Variants of a minibinder against a Nisaea SCP2 domain-containing protein

The target is an SCP2 domain-containing protein from Nisaea.

Target sequence: MFECLTEAVTARPHLRHIGRYMRSSFLLEVGETLYHVTVENGAVAAVETGPFKMRSWDFAIRAPKEVWEFFWSDAPPPGYQDLFAMTRYRHASLEGNTAPLLHNLRYVKELLALPRTLRQEAGS

Starting binder: QPPYDVNNEESIRDFKGMVGFLMLKYGGSFDKIPANIVQVLKDKFTPEDYEKALPIVLKRLEEEKNQ

Backbone model:
Amino acid sequence: MFECLTEAVTARPHLRHIGRYMRSSFLLEVGETLYHVTVENGAVAAVETGPFKMRSWDFAIRAPKEVWEFFWSDAPPPGYQDLFAMTRYRHASLEGNTAPLLHNLRYVKELLALPRTLRQEAGS
Amino acid sequence: QPPYDVNNEESIRDFKGMVGFLMLKYGGSFDKIPANIVQVLKDKFTPEDYEKALPIVLKRLEEEKNQ
């Protein structure tokens, strides 16, 4: 699902601008699939799928696949529309060094939502 | 990049999310969050808006605990 990030951000200069000061790597767990995402100055320089050996990241966002599918739906149920709602209700976890996330919250929230945006564009 | 605005509900929702997460990470109270992390939060607002926003979100977080 997150394989799309590099191309999607490249096509969206406003996203690259929002995240232009971000230099970080992070892990996204979608059920059994792990994504290692590298951000360099607002570009998604790499998206690599796991498993990983001796790999590091600043922070991790983890949830079952069905949680992400609720989040990506056209009308997410209560508790699934926002990263912090999902962590508060324990649908997802947010772990590690979260400073880069906090510095770039709007950008990261947009990255997490890109699969929803792309599905909506494909359906029109 | 416009700053977070105390009169914008999305700004307050995001801020509440960050504060709530950080309080849990650092032992359950705002006073335990490291100063450099608190500065990240302050920098999202004007100083005036930050002073107004923090009590709002702390109150909302406390009300949620009692549900």
């Amino acid at each position: 699902m997150f394989e799309c990030l590099t191309e999607a951000v490249t096509a969206r200069p406003h996203l690259r601008h929002i995240g232009r000061y971000m230099r970080s790597s992070f892990l996204l767990e979608v059920g059994e699939t792990l994504y290692h995402v590298t951000v360099e100055n607002g570009a998604v320089a790499a998206v690599e799928t796991g498993p990983f050996k001796m790999r590091s990241w600043d922070f991790a966002i983890r949830a079952p696949k069905e949680v992400w599918e609720f989040f990506w739906s056209d009308a997410p149920p209560p508790g699934y529309q926002d990263l912090f709602a999902m962590t508060r209700y324990r649908h997802a976890s947010l772990e590690g060094n979260t400073a880069p996330l906090l510095h770039n919250l709007r950008y990261v929230k947009e990255l997490l939502a890109l699969p929803r945006t792309l599905r909506q564009e494909a359906g029109s | 990049q416009p700053p977070y605005d105390v009169n914008n509900e999305e700004s307050i929702r995001d801020f509440k999310g960050m504060v709530g997460f950080l309080m849990l990470k650092y032992g359950g109270s705002f006073d335990k969050i490291p100063a450099n992390i608190v500065q990240v939060l302050k920098d999202k607002f004007t100083p005036e808006d930050y002073e107004k926003a923090l009590p709002i979100v702390l109150k909302r977080l406390e009300e949620e605990k009692n549900q």

All structures and binding effects here are computed, not measured.

If I order the p.Gly17Leu variant, should I expect it to bind better or worse than the starting design? Far worse; predicted binding drops sharply. The binder's Gly17, in helix 1, just grazes target Phe84, and with leucine there the complex cannot be modelled confidently. There is probably no room for a bulky side chain.

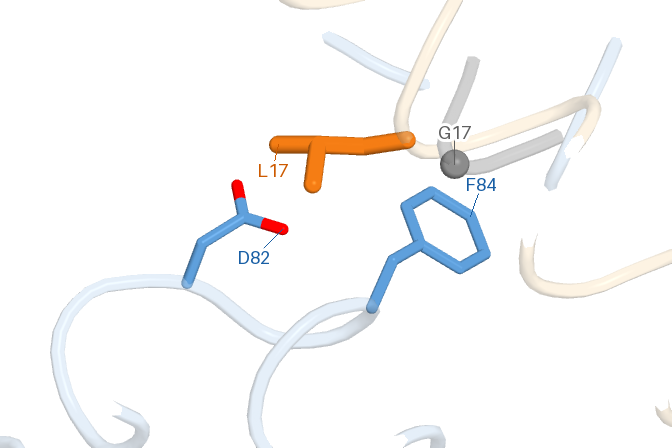
Binder mutation p.Gly17Leu, old residue in gray and new in orange, with target Asp82 and Phe84 in blue. Dashes in these pictures mark polar contacts in a single prediction; the text follows the consensus of the predictions, so the two can differ.

Is the variant with p.Asp14Arg and p.Phe21Met a stronger binder than the starting design? No, it is predicted to be much weaker. In binder helix 1, Asp14 forms a salt bridge with target Lys109, and Phe21 rests against target Phe84, Leu94 and Thr98. The variant has no reliable placement; charge reversal, loss of the ring or both could be responsible.

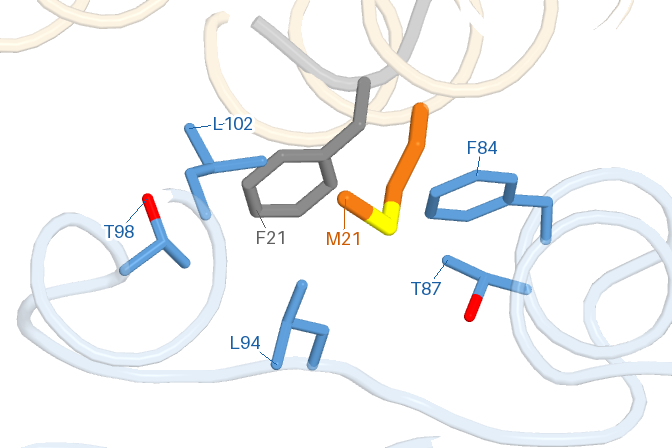
Mutation p.Phe21Met with target Phe84, Leu94 and Thr98.

Is it true that p.Phe21Leu would leave binding unaffected? No, predicted binding falls steeply. The binder's leucine still meets target Phe84 and Leu94 but no longer reaches Thr98. This largely nonpolar patch seems to need the reach and broad face of an aromatic ring.

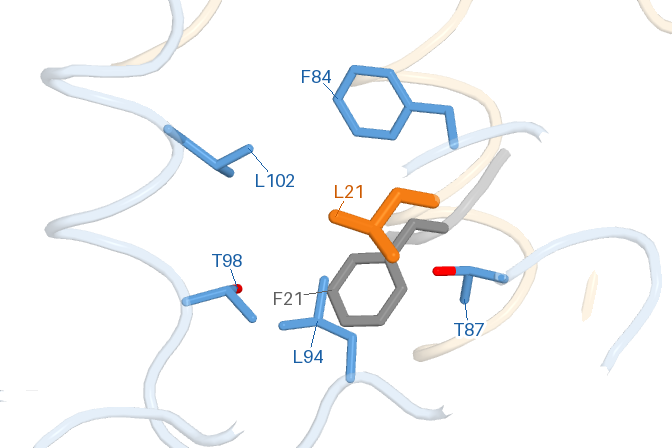
Mutation p.Phe21Leu with target Phe84, Leu94 and Thr98.

True or false: p.Gln1Ile with p.Tyr4Phe would boost affinity? False; modelled affinity goes far down. In the binder's opening loop, Gln1 hydrogen-bonds to the backbone of target Ile18, while Tyr4 brushes target Leu105 and Arg106. Both mutations remove polar groups, but the resulting complex is too uncertain to explain the loss.

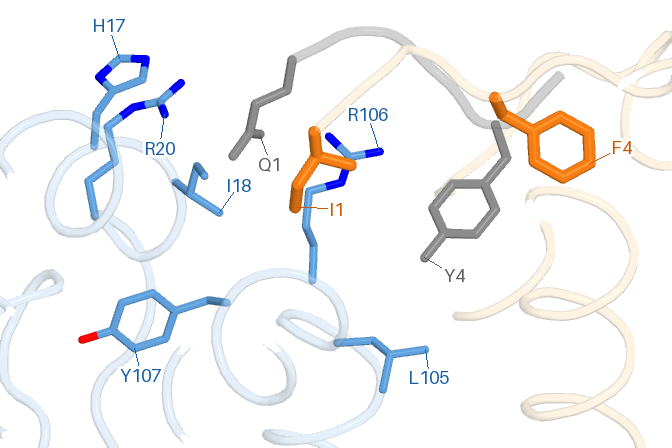
Mutations p.Gln1Ile and p.Tyr4Phe, laid onto the earlier design's pose, with target Ile18, Leu105 and Arg106.

Could you help me understand how p.Val40Glu affects recognition of the target? Recognition is predicted to suffer. Val40, in binder helix 2, lies against target Leu102 and His103. Glutamate trades that packing for a hydrogen bond to His103, and binder Lys25 loses its bond to the backbone of target Gly96. A charge probably sits poorly beside the target's leucine.

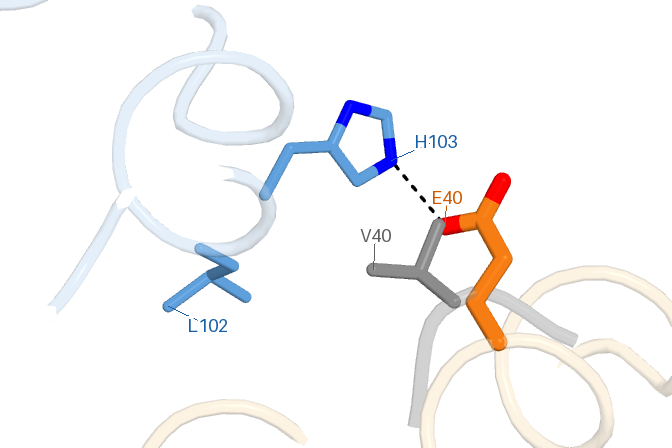
Mutation p.Val40Glu with target Leu102 and His103.

Is p.Phe21Tyr an upgrade over the starting design? Yes, it is a predicted upgrade, and becomes the current lead. The binder's ring keeps its contacts with target Phe84, Leu94 and Thr98 and adds a hydrogen bond to Thr98. Tyrosine's hydroxyl plausibly suits the polar edge of this patch.

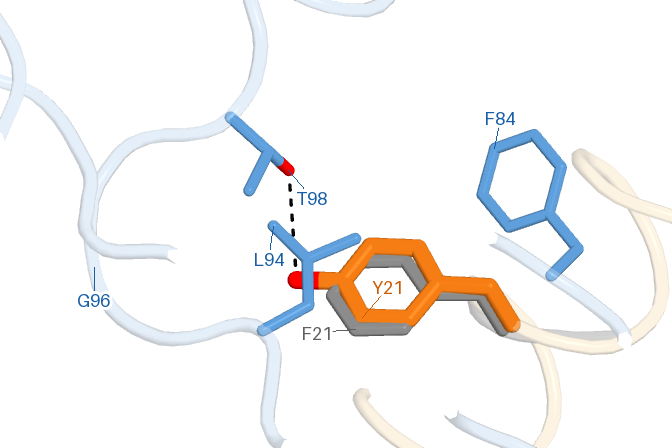
Mutation p.Phe21Tyr with target Phe84, Leu94, Gly96 and Thr98.

Before ordering p.Ile37Leu, should I expect better or worse binding than the current lead's? Better; predicted binding improves, and the mutation is kept. In binder helix 2, Ile37 only skims target Leu102, whereas leucine settles against target Ala99. Binder Lys44 also gains a hydrogen bond to the backbone of target His103. Moving the side chain's branch point may let the helix fit more snugly.

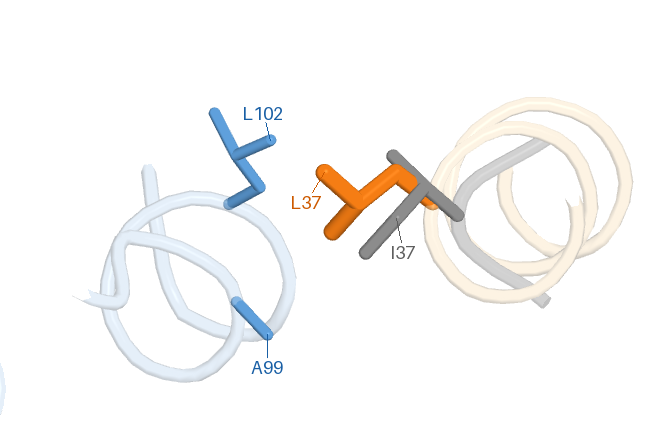
Mutation p.Ile37Leu with target Ala99 and Leu102.

Is the p.Gly17Tyr variant a stronger binder than the current lead? No, it is computed to be far weaker. Binder Gly17 lightly touches target Phe84, and tyrosine, like leucine earlier, leaves no dependable bound arrangement. Crowding would explain both results.

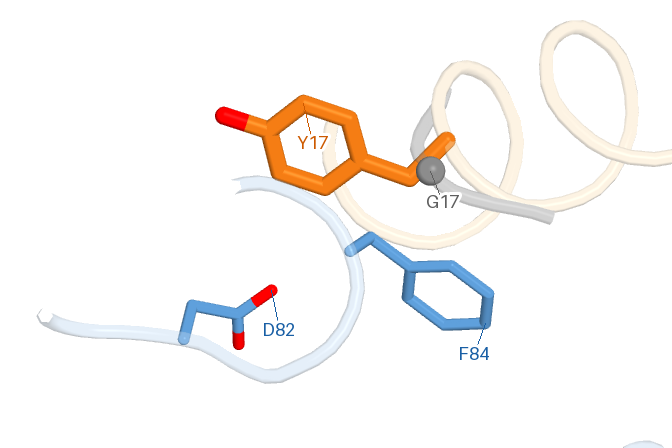
Mutation p.Gly17Tyr with target Asp82 and Phe84.

Is it true that p.Tyr21Phe with p.Lys44Gln would leave binding unaffected? No, predicted binding rises, and both mutations enter the current lead. Binder position 21 keeps its packing but gives up a hydrogen bond, by now to the backbone of target Leu94. In binder helix 2, Lys44 bonds to the backbones of target Leu102 and His103, glutamine only to Leu102. The backbone of binder Pro2 gains a bond to target Arg106. Shedding a positive charge may help against this rather basic site, but the round isolates neither mutation.

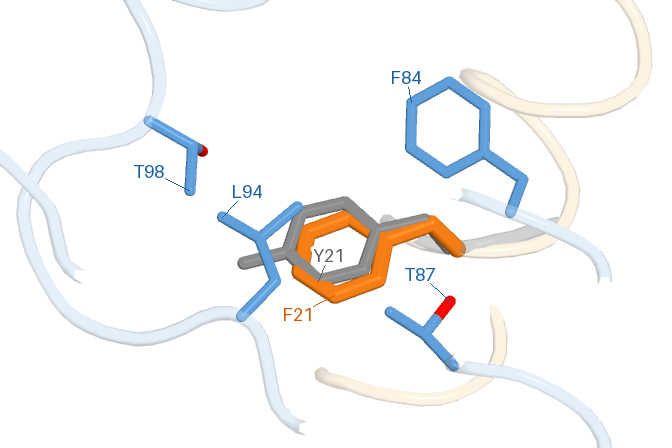
Mutation p.Tyr21Phe with target Phe84, Leu94 and Thr98.

True or false: p.Asp14Pro would boost affinity? False; predicted affinity plunges. Binder Asp14 leans on target Leu105 and pairs with target Lys109, while the proline variant cannot be placed with confidence. Proline removes the charge and probably distorts helix 1 too.

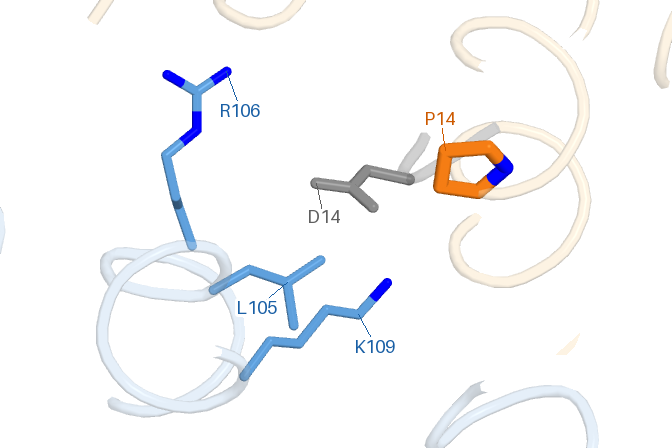
Mutation p.Asp14Pro with target Leu105, Arg106 and Lys109.

What do p.Pro2Gln and p.Gln44Leu together do to recognition? Modelled recognition suffers. Binder position 2 loses its backbone hydrogen bond to target Arg106, and leucine's side chain cannot keep glutamine's bond to target Leu102. A new bond from binder Ser11 to target Arg106 apparently fails to compensate, and either mutation could be the cause.

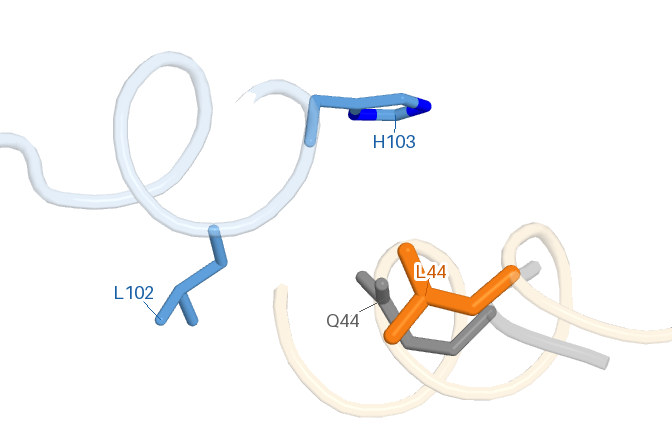
Mutation p.Gln44Leu with target Leu102 and His103.

Is p.Tyr4Phe alone an upgrade over the current lead? No, it is a predicted downgrade. Either ring lies against target Arg106, but that arginine now hydrogen-bonds to binder Pro3 and Ser11 instead of Pro2. Binder Asp43 gains contact with target His103, while binder Gln44 loses its bond to target Leu102. The hydroxyl may help position the loop, though no direct contact shows how.

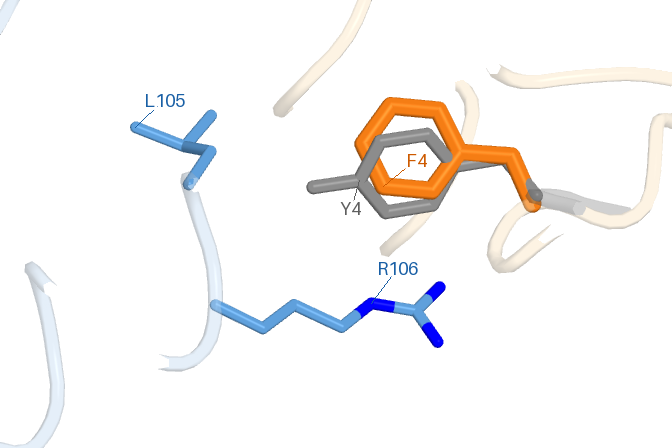
Mutation p.Tyr4Phe with target Leu105 and Arg106.

If I order p.Gln1Tyr, should it bind better or worse than the current lead? Neither; predicted binding is about the same, and the mutation is not kept. The binder's first residue swaps its hydrogen bond to the backbone of target Ile18 for packing against target His17, Ile18 and Arg106, seemingly an even exchange.

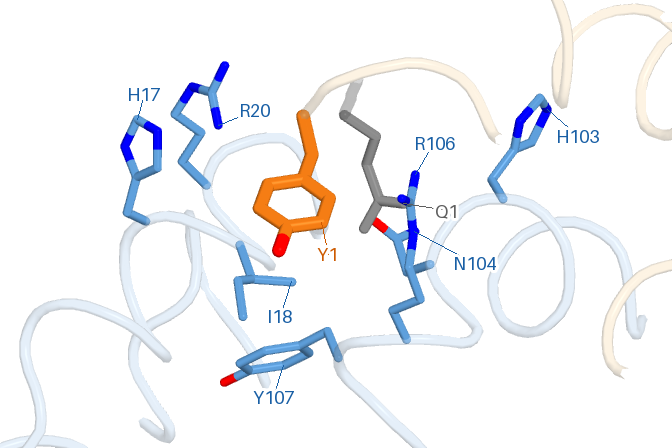
Mutation p.Gln1Tyr with target His17, Ile18 and Arg106.

Is the p.Phe21Asp variant a stronger binder than the current lead? No, it is expected to be weaker. Aspartate retains contact with target Phe84 but not Leu94 or Thr98, and binder Lys25 shifts its hydrogen bond along the target backbone from Gly96 to Leu94. A short, charged side chain probably covers this patch poorly.

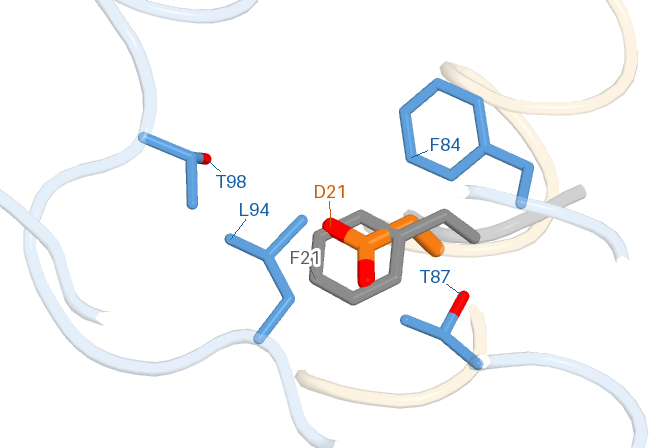
Mutation p.Phe21Asp with target Phe84, Leu94 and Thr98.

Is it true that p.Asp14Glu would leave binding unaffected? No, computed binding drops greatly. Glutamate preserves the salt bridge to target Lys109 but loses the packing against target Leu105. Binder Met18 parts from target Phe84, and binder Pro2 and Gln44 lose their hydrogen bonds, although new contacts form with target Ala99 and His103. The extra methylene may push the interface out of register.

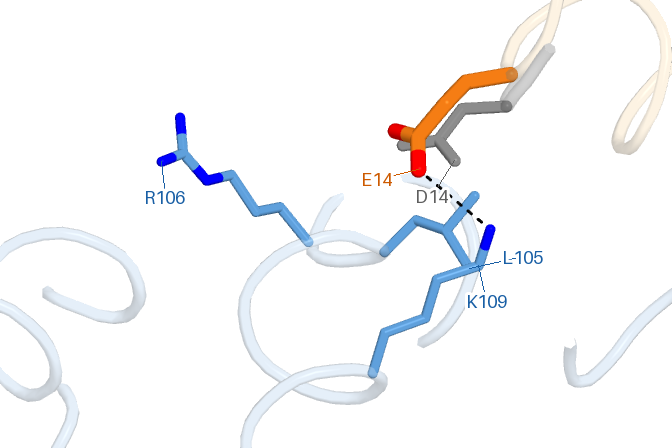
Mutation p.Asp14Glu with target Leu105, Arg106 and Lys109.

True or false: p.Tyr4Trp with p.Glu64Asn would boost affinity? False; predicted affinity goes down sharply. Tryptophan, like tyrosine, rests on target Arg106, but asparagine in binder helix 3 gives up Glu64's packing and salt bridge with target Arg88. Binder Ser11 and Asp14 engage target Arg106, while binder Pro2 and Gln44 lose their hydrogen bonds. The missing charge, the larger ring or both may be to blame.

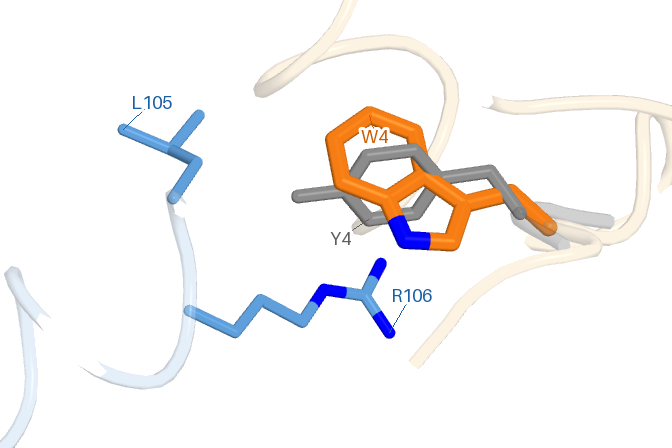
Mutation p.Tyr4Trp with target Leu105 and Arg106.

The best design overall carries p.Ile37Leu and p.Lys44Gln, with position 21 back to phenylalanine. Its interface is modelled confidently, and it is predicted to bind far better than the start.

Final binder: QPPYDVNNEESIRDFKGMVGFLMLKYGGSFDKIPANLVQVLKDQFTPEDYEKALPIVLKRLEEEKNQ

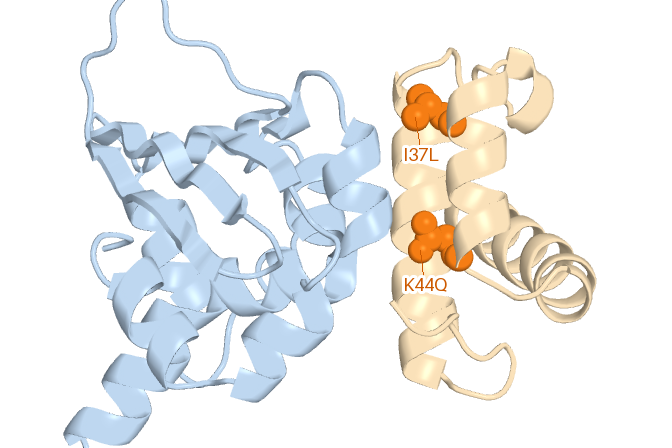
The whole final complex, with the target pale blue, the binder pale orange and side chains that differ from the start as orange spheres.

The predictions favor a binder that covers the target's nonpolar surface closely. That means phenylalanine or tyrosine at binder position 21 against target Phe84, Leu94 and Thr98, leucine at 37 against target Ala99, and valine at 40 against target Leu102 and His103. Binder Met18 and Leu22 add to this packing, though neither is varied, and Gly17 appears to leave room for target Phe84.

Around that core, they favor the binder's short Asp14 opposite target Lys109, Tyr4 against target Arg106, and a hydrogen-bond donor such as Gln44 at the backbone of target Leu102. Binder Pro2 and Glu64 also make polar contacts, but like position 44 they change only in paired mutations. Position 1 tolerates tyrosine. The changes to avoid are bulk at 17, loss of the ring at 21, a longer acid or proline at 14, an acid at 40 and removal of the hydroxyl at 4.